# Side-chain swaps in a minibinder against a Nocardia DUF222 protein

The target was a DUF222 domain-containing protein from Nocardia jejuensis, possibly a single domain of it.

Target sequence: MSTTAGAALAAAVDALLCTTLSELPEASIVEMMREIETSERRLAVMWNRLIVQVEERSMPQHAGVRSAVRFLEDTLRISHIEAFSRFKAAQQLGTWHEVSGRELPPLLPHTAKAQEAGEISRDHARMIGKIYTRLPHGVSPELKAEAEQLMAEHSR

Starting binder sequence: MDDEDRILKENLKPLLKLLRKRPDEGSKEDIERVIKELKESSSTNPFDNNPYKKLLISIIVFIIEEDFDDQFLKAFASVIVELLERIK

Predicted structure:
Amino acid sequence: MSTTAGAALAAAVDALLCTTLSELPEASIVEMMREIETSERRLAVMWNRLIVQVEERSMPQHAGVRSAVRFLEDTLRISHIEAFSRFKAAQQLGTWHEVSGRELPPLLPHTAKAQEAGEISRDHARMIGKIYTRLPHGVSPELKAEAEQLMAEHSR
Amino acid sequence: MDDEDRILKENLKPLLKLLRKRPDEGSKEDIERVIKELKESSSTNPFDNNPYKKLLISIIVFIIEEDFDDQFLKAFASVIVELLERIK
Repeated sequence: MSTTAGAALAAAVDALLCTTLSELPEASIVEMMREIETSERRLAVMWNRLIVQVEERSMPQHAGVRSAVRFLEDTLRISHIEAFSRFKAAQQLGTWHEVSGRELPPLLPHTAKAQEAGEISRDHARMIGKIYTRLPHGVSPELKAEAEQLMAEHSR
Repeated sequence: MDDEDRILKENLKPLLKLLRKRPDEGSKEDIERVIKELKESSSTNPFDNNPYKKLLISIIVFIIEEDFDDQFLKAFASVIVELLERIK
């Protein structure tokens, strides 16, 4: 059963698939490519939010599997590498919650904001996350945040 | 010699070699300028007591260890340049 938002997304995709591309000028082809890429980048935010729900609600345990990564593999029929990649992105870019239910800011807040705007690719966001994790203890939290902001800005 | 300075010097040559194999000439020029400035600062080290030194070294090492494509290299080279400007 489709959700209301999911039905709207499906209808938009159906409209795109019905477009006769051969009659569009080259500039329209490029514009459509940019629009689709931007939308795909923004949809990654929803993957992060959905995976937060999967983990916080213990959905893997309820389904009898041992991890969120395995849950994603089984539910979506995707590779381990892809499931792990999506889970890592949710860990760093998702909006997690305290026990009280209060939202915690994302670990990479400037990267998450760029992703929500469709201004950063999945690959750039992943690489920012990789270097952020490797910053040494001698780099203060304030400098780590400044570095994350700079990396997000220049990856736009 | 400071361990951080040694690590920086050991990675500058591979970074230049990596950059010269890439088509993005703008990023290459920026990084080569950074390296030239680092080499010329014998009497006044721009990294002395600067809080960005560990951060800069970490990003440079990361770039060397990850075989970046041109888009990633351009983005991270720009970060290196901006961090160097903050040292000055």

All structures and binding outcomes described here were predicted by computer, and none was measured.

## Mutant 1: F68L + E82P

Computed binding fell sharply with F68L + E82P, and the starting design remained the incumbent. Binder F68, in a loop, had only grazed target M127, whereas E82, in helix 4, had rested against target L150 and hydrogen-bonded to H154. The mutant could not be placed reliably on the target. Proline lacks the backbone NH needed within a helix and cannot make that side-chain bond, so E82P was the likelier cause.

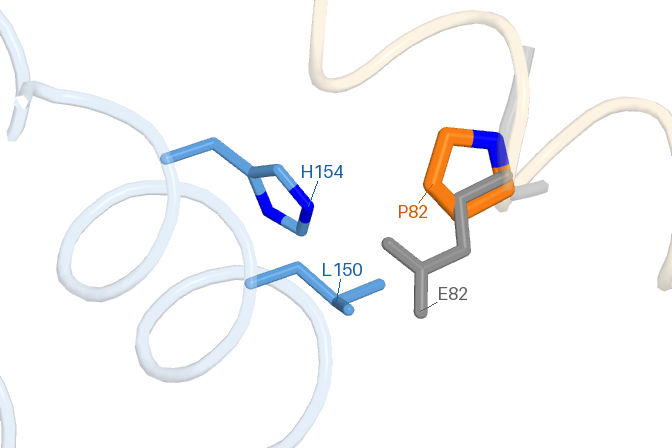
E82P beside target L150 and H154, with the old side chain gray, the new one orange and target residues blue. Each close-up shows one of several predicted models, with close polar atoms joined by dashes; only those that persist from model to model count as bonds in the text.

## Mutant 2: I59D + E82D

I59D + E82D ranked far below the incumbent. Binder I59, in helix 3, had made a hydrophobic contact with target I131, and no dependable complex emerged after the swaps. Burying an aspartate against a hydrocarbon side chain would be costly. E82D kept its charge while shortening its reach toward target H154, and this pair alone could not separate the two effects.

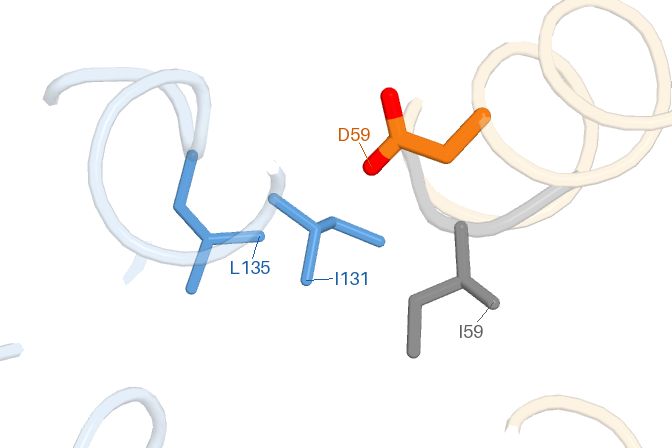
I59D near target I131 and L135, with the mutant laid onto the earlier design's pose.

## Mutant 3: Y52N + F72H

Predicted binding was much weaker for Y52N + F72H. In helix 3, binder Y52 had lain against target L143 and E146, hydrogen-bonding to the latter. In helix 4, F72 had covered target D123, H124 and M127. The mutant's position was uncertain. Asparagine can form hydrogen bonds but lacks tyrosine's reach and broad ring, while histidine is more polar than phenylalanine, so either swap might have contributed.

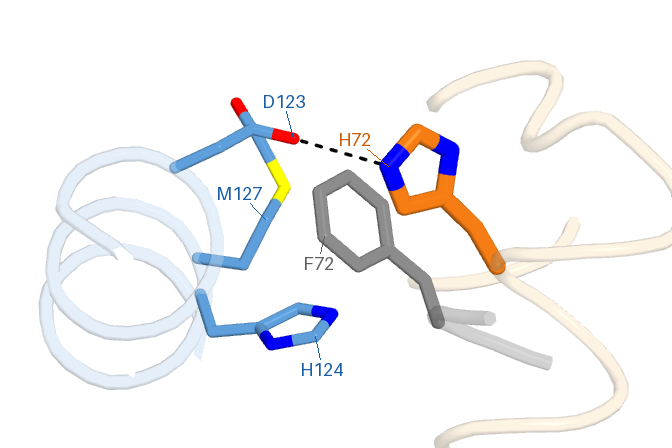
F72H with target D123, H124 and M127.

## Mutant 4: E66L + R86I

The pair E66L + R86I was predicted to impair binding severely. The binder's loop residue E66 had formed salt bridges with target K130 and R134. R86, in helix 4, had bridged to target E146 and leaned on L150. Neither hydrophobic replacement could pair with a charge, which plausibly explained why the model found no convincing arrangement of the two proteins.

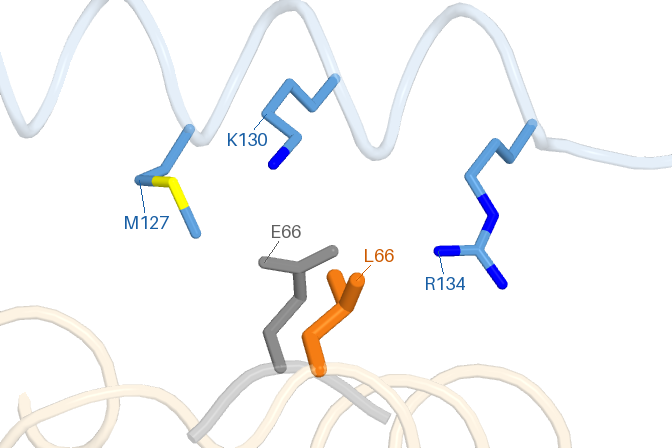
E66L near target M127, K130 and R134, with the mutant superposed on the earlier design's pose.

## Mutant 5: E65K + F72M

With E65K + F72M, computed binding went down steeply. Binder E65, in helix 3, had formed a salt bridge with target R134, and lysine would bring a repelling charge to that spot. Methionine kept position 72 hydrophobic but removed the ring beside target H124 and M127. With no trustworthy structure of the complex, the charge reversal was only a suspect.

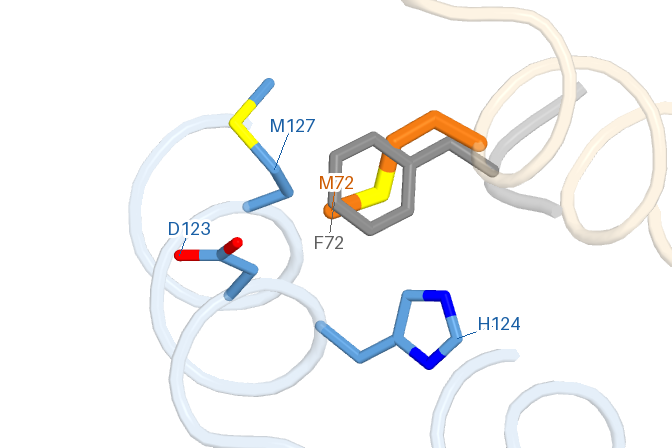
F72M alongside target D123, H124 and M127.

## Mutant 6: Y52R + R86K

Y52R + R86K also ranked far lower than the starting design. Both binder positions had touched target E146, and both now carried positive charges, yet the mutant had no well-defined placement. Charge complementarity was apparently not enough. Arginine may have replaced the tyrosine ring poorly against target L143, and lysine offered less reach and fewer hydrogen-bond donors than R86.

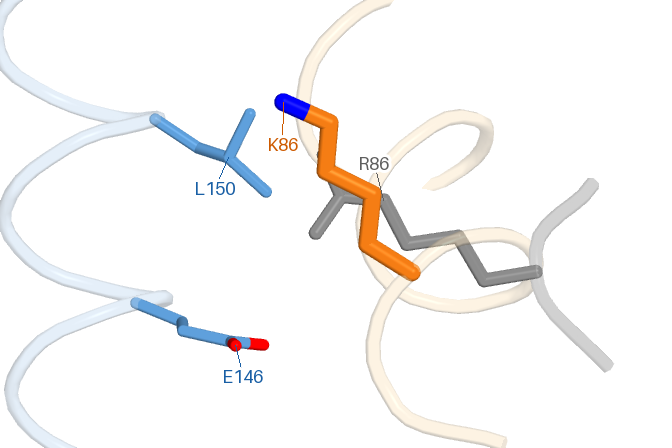
R86K next to target E146 and L150.

## Mutant 7: S58A + E82D

Computed binding went up with S58A + E82D, and this mutant became the incumbent. Binder A58, in helix 3, brushed target I131, L135 and P136 just as serine had. D82 kept the contact with target L150 and the hydrogen bond to H154.

These similar contacts did not explain the gain. Alanine favors helices and suits nonpolar surroundings, which may have helped, but neither swap was tested alone. Because D82 was accommodated here, I59D became the more probable source of the loss in mutant 2.

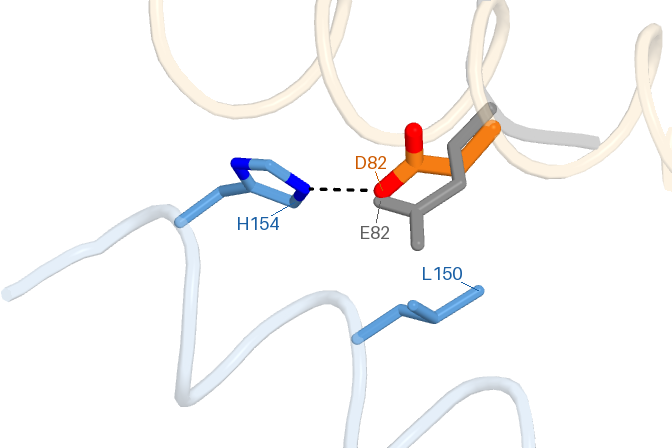
E82D with target L150 and H154.

## Mutant 8: A58W + L83F

Adding A58W + L83F to the new incumbent made predicted binding much weaker. Binder A58 had sat close to target L135 and P136, while L83, in helix 4, had met target L150. The mutant did not settle into a credible complex. Both swaps added bulky rings, suggesting that at least one site lacked room for them.

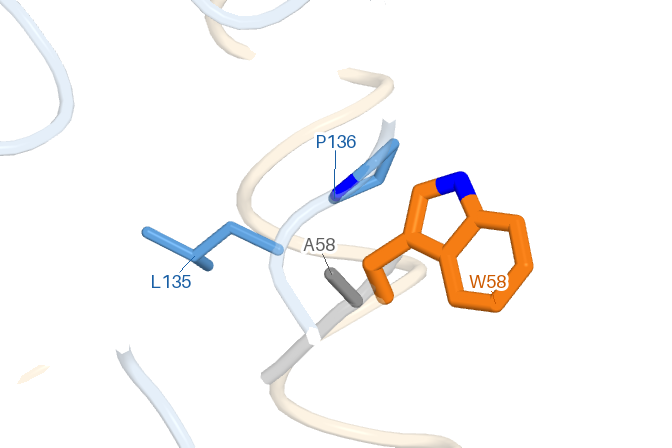
A58W beside target L135 and P136.

## Mutant 9: P51I + Y52K

The P51I + Y52K mutant ranked lower than the incumbent. The binder's loop residue P51 had lightly touched target L143, next to the contacts of Y52 with L143 and E146. The binder now sat differently, and neither new residue kept a consistent contact with the target. All three replacements of Y52 had accompanied losses, which pointed to a role for its ring and hydroxyl, although removing proline could also have altered the loop.

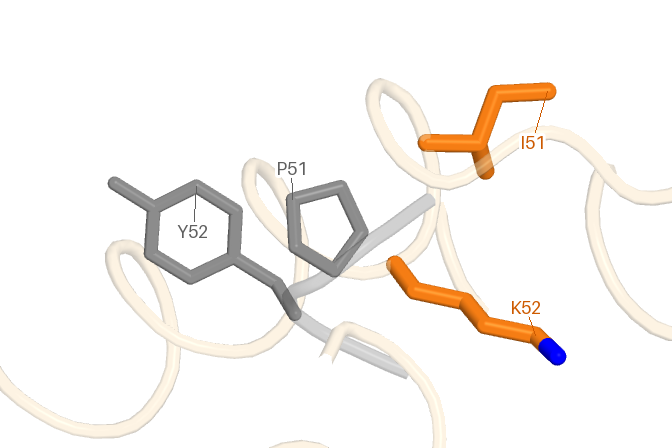
Y52K and P51I, with the old binder laid onto the new pose and no target residue close enough to draw.

## Mutant 10: F68L + F72E

F68L + F72E was predicted to improve binding and became the incumbent, retaining S58A + E82D. In the preceding incumbent, binder F68 had rested on target M127, and leucine preserved that contact. E72 still touched target H124 but gave up phenylalanine's contacts with D123 and M127.

Fewer contacts offered no obvious reason for a gain, and neither swap could take sole credit. Position 72 evidently did not require a ring or a hydrophobic side chain in this setting. That shifted suspicion toward Y52N and E65K in mutants 3 and 5, while the tolerance of L68 strengthened the case against E82P in mutant 1.

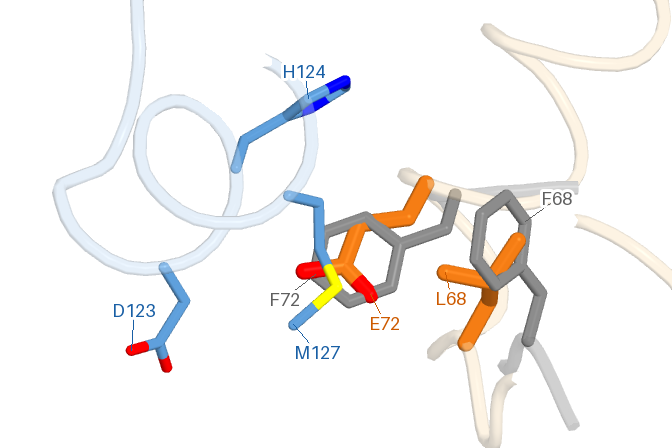
F72E and F68L near target D123, H124 and M127.

## Mutant 11: V79A + R86K

Predicted binding weakened when V79A + R86K was introduced. Binder V79, in helix 4, had fitted against target L150, M151 and H154, which alanine only skimmed. K86 preserved the salt bridge to target E146 but lost arginine's contact with L150. Both swaps thus thinned the packing around L150, a reasonable explanation for the decline.

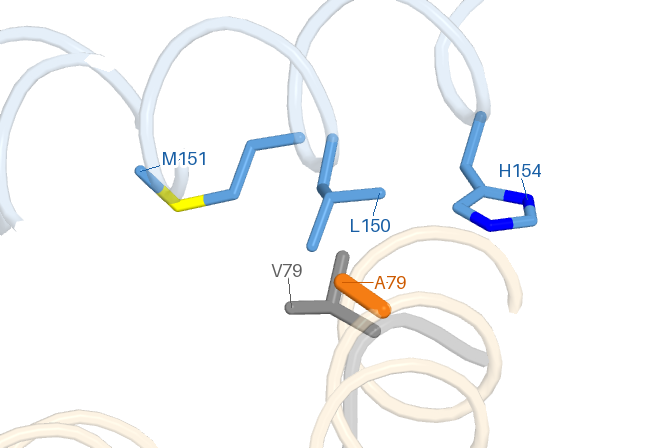
V79A facing target L150, M151 and H154.

## Mutant 12: Q71S + V79A

Q71S + V79A lowered computed binding. In helix 4, binder S71 made a hydrogen bond to target H124, which glutamine had scarcely reached. A79 touched target L150 and M151 but no longer H154, and binder E72 came close to the like-charged target D123. The new bond apparently did not offset these changes. Two losses involving V79A suggested that valine's extra bulk was useful, though the swap was never isolated.

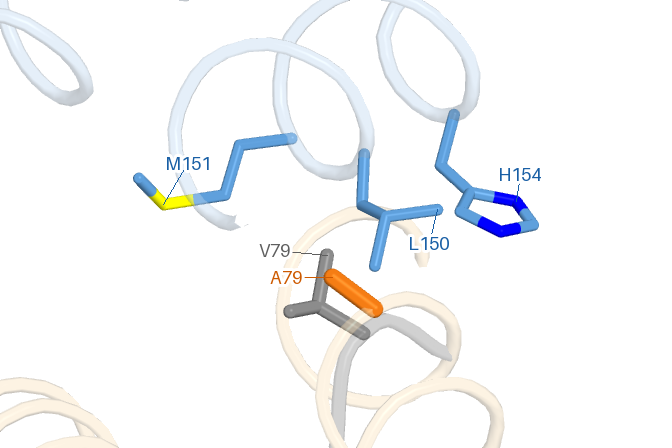
V79A with target L150, M151 and H154.

## Mutant 13: P14A + K74R

The incumbent ranked far above P14A + K74R. Neither binder position, 14 in helix 1 or 74 in helix 4, had a persistent target contact before or after. Elsewhere, binder E65 gained a salt bridge with target R134, while E66 lost its packing against target K130 and E72 its contact with H124. These shifts did not account well for so large a drop, and an indirect effect on the binder's shape was possible.

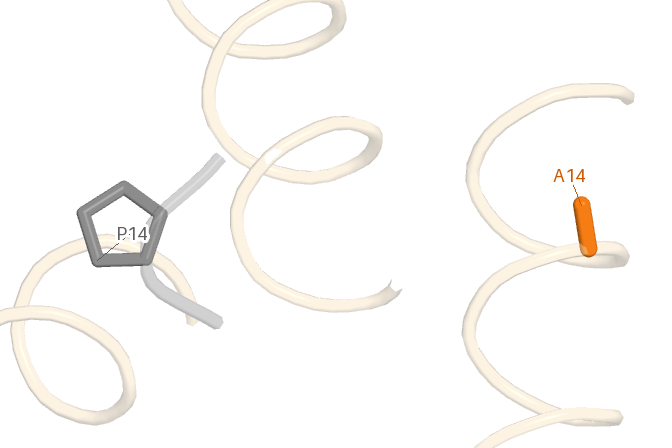
P14A, with the old binder superposed on the new pose and no target residue near enough to show.

## Mutant 14: E66M + F76V

A large fall in computed binding followed E66M + F76V. Binder F76, in helix 4, had nestled among target M127, I128, I131 and M151, and E66 had paired with target K130 and R134. The model could not dock the mutant with any certainty. Valine would probably leave much of the hydrophobic site unfilled, and methionine, like leucine earlier, could not supply the salt bridges.

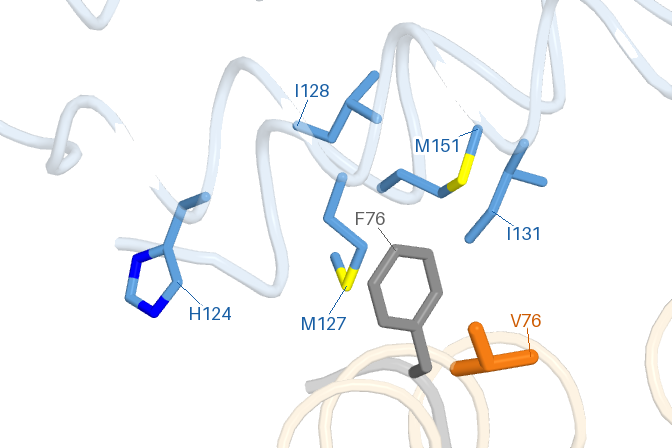
F76V among target H124, M127, I128, I131 and M151.

## Mutant 15: L55Y + F76Y

L55Y + F76Y was predicted to impair binding greatly, and no reliable complex was obtained. Binder L55, in helix 3, had fitted among target L135, V139 and A147, where tyrosine may have been too large. At binder position 76, tyrosine kept the ring but added a hydroxyl in nonpolar surroundings. Together with mutant 14, this hinted that the site suited phenylalanine's size and lack of polarity.

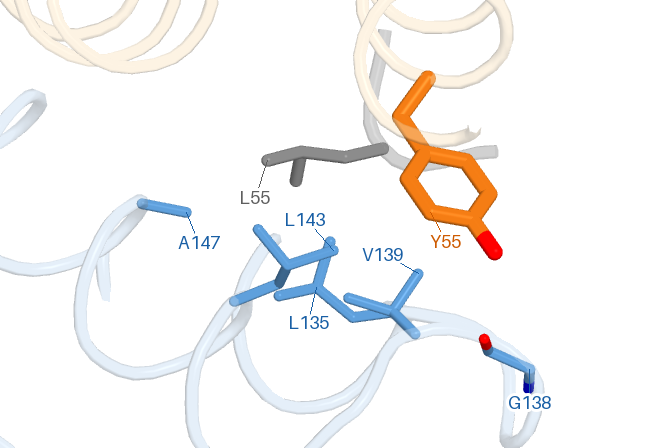
L55Y near target L135, G138, V139, L143 and A147, with the mutant laid onto the earlier design's pose.

## Mutant 16: F62E + L68M

Predicted binding was far weaker with F62E + L68M. Binder F62, in helix 3, had spanned target M127, K130, I131 and R134, while L68 had touched M127. The mutant's placement was unresolved. Although glutamate might attract the two basic residues, it could not replace a ring against their hydrocarbon stems and the neighboring nonpolar side chains. F62E therefore seemed more damaging than the conservative L68M.

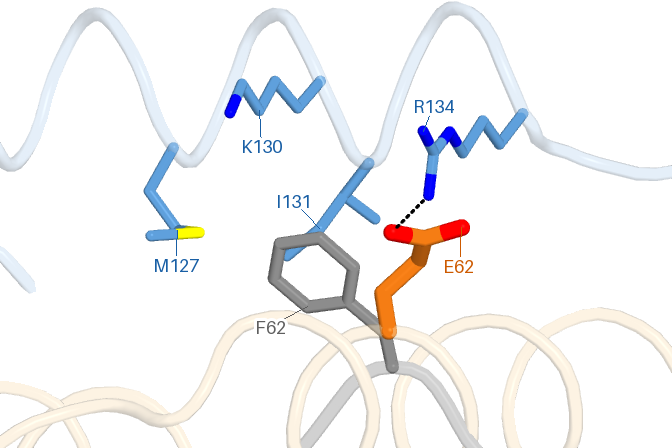
F62E with target M127, K130, I131 and R134.

## What the target wanted from a binder

The best design was mutant 10, carrying S58A + F68L + F72E + E82D. It ranked far higher than the starting design, and its interface was predicted with confidence.

Final binder sequence: MDDEDRILKENLKPLLKLLRKRPDEGSKEDIERVIKELKESSSTNPFDNNPYKKLLIAIIVFIIEEDLDDQELKAFASVIVDLLERIK

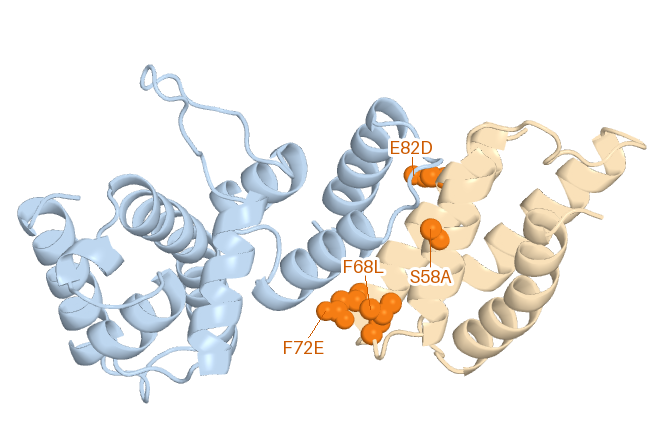
The whole final complex, with the target pale blue, the binder pale orange and side chains that differ from the start as orange spheres.

Because swaps came in pairs, preferences at single positions remained inferences. The predictions favored a closely fitted hydrophobic center on binder helices 3 and 4: phenylalanines at 62 and 76 against target M127 and I131, leucine at 55 against target L135, V139 and A147, and V79 and L83 against target L150.

Around this center, they favored binder E66 opposite target K130 and R134, Y52 and R86 at target E146, and an acidic residue at 82 to hydrogen-bond with target H154. Alanine at 58, leucine at 68 and glutamate at 72 completed the highest-ranked combination.

The predictions argued against proline within helix 4, acidic residues at binder positions 59 and 62, and lysine at 65. They also discouraged replacing Y52, removing the charges at 66 and 86, shrinking 76 or 79, adding a hydroxyl at 76, and crowding 55, 58 or 83 with large rings.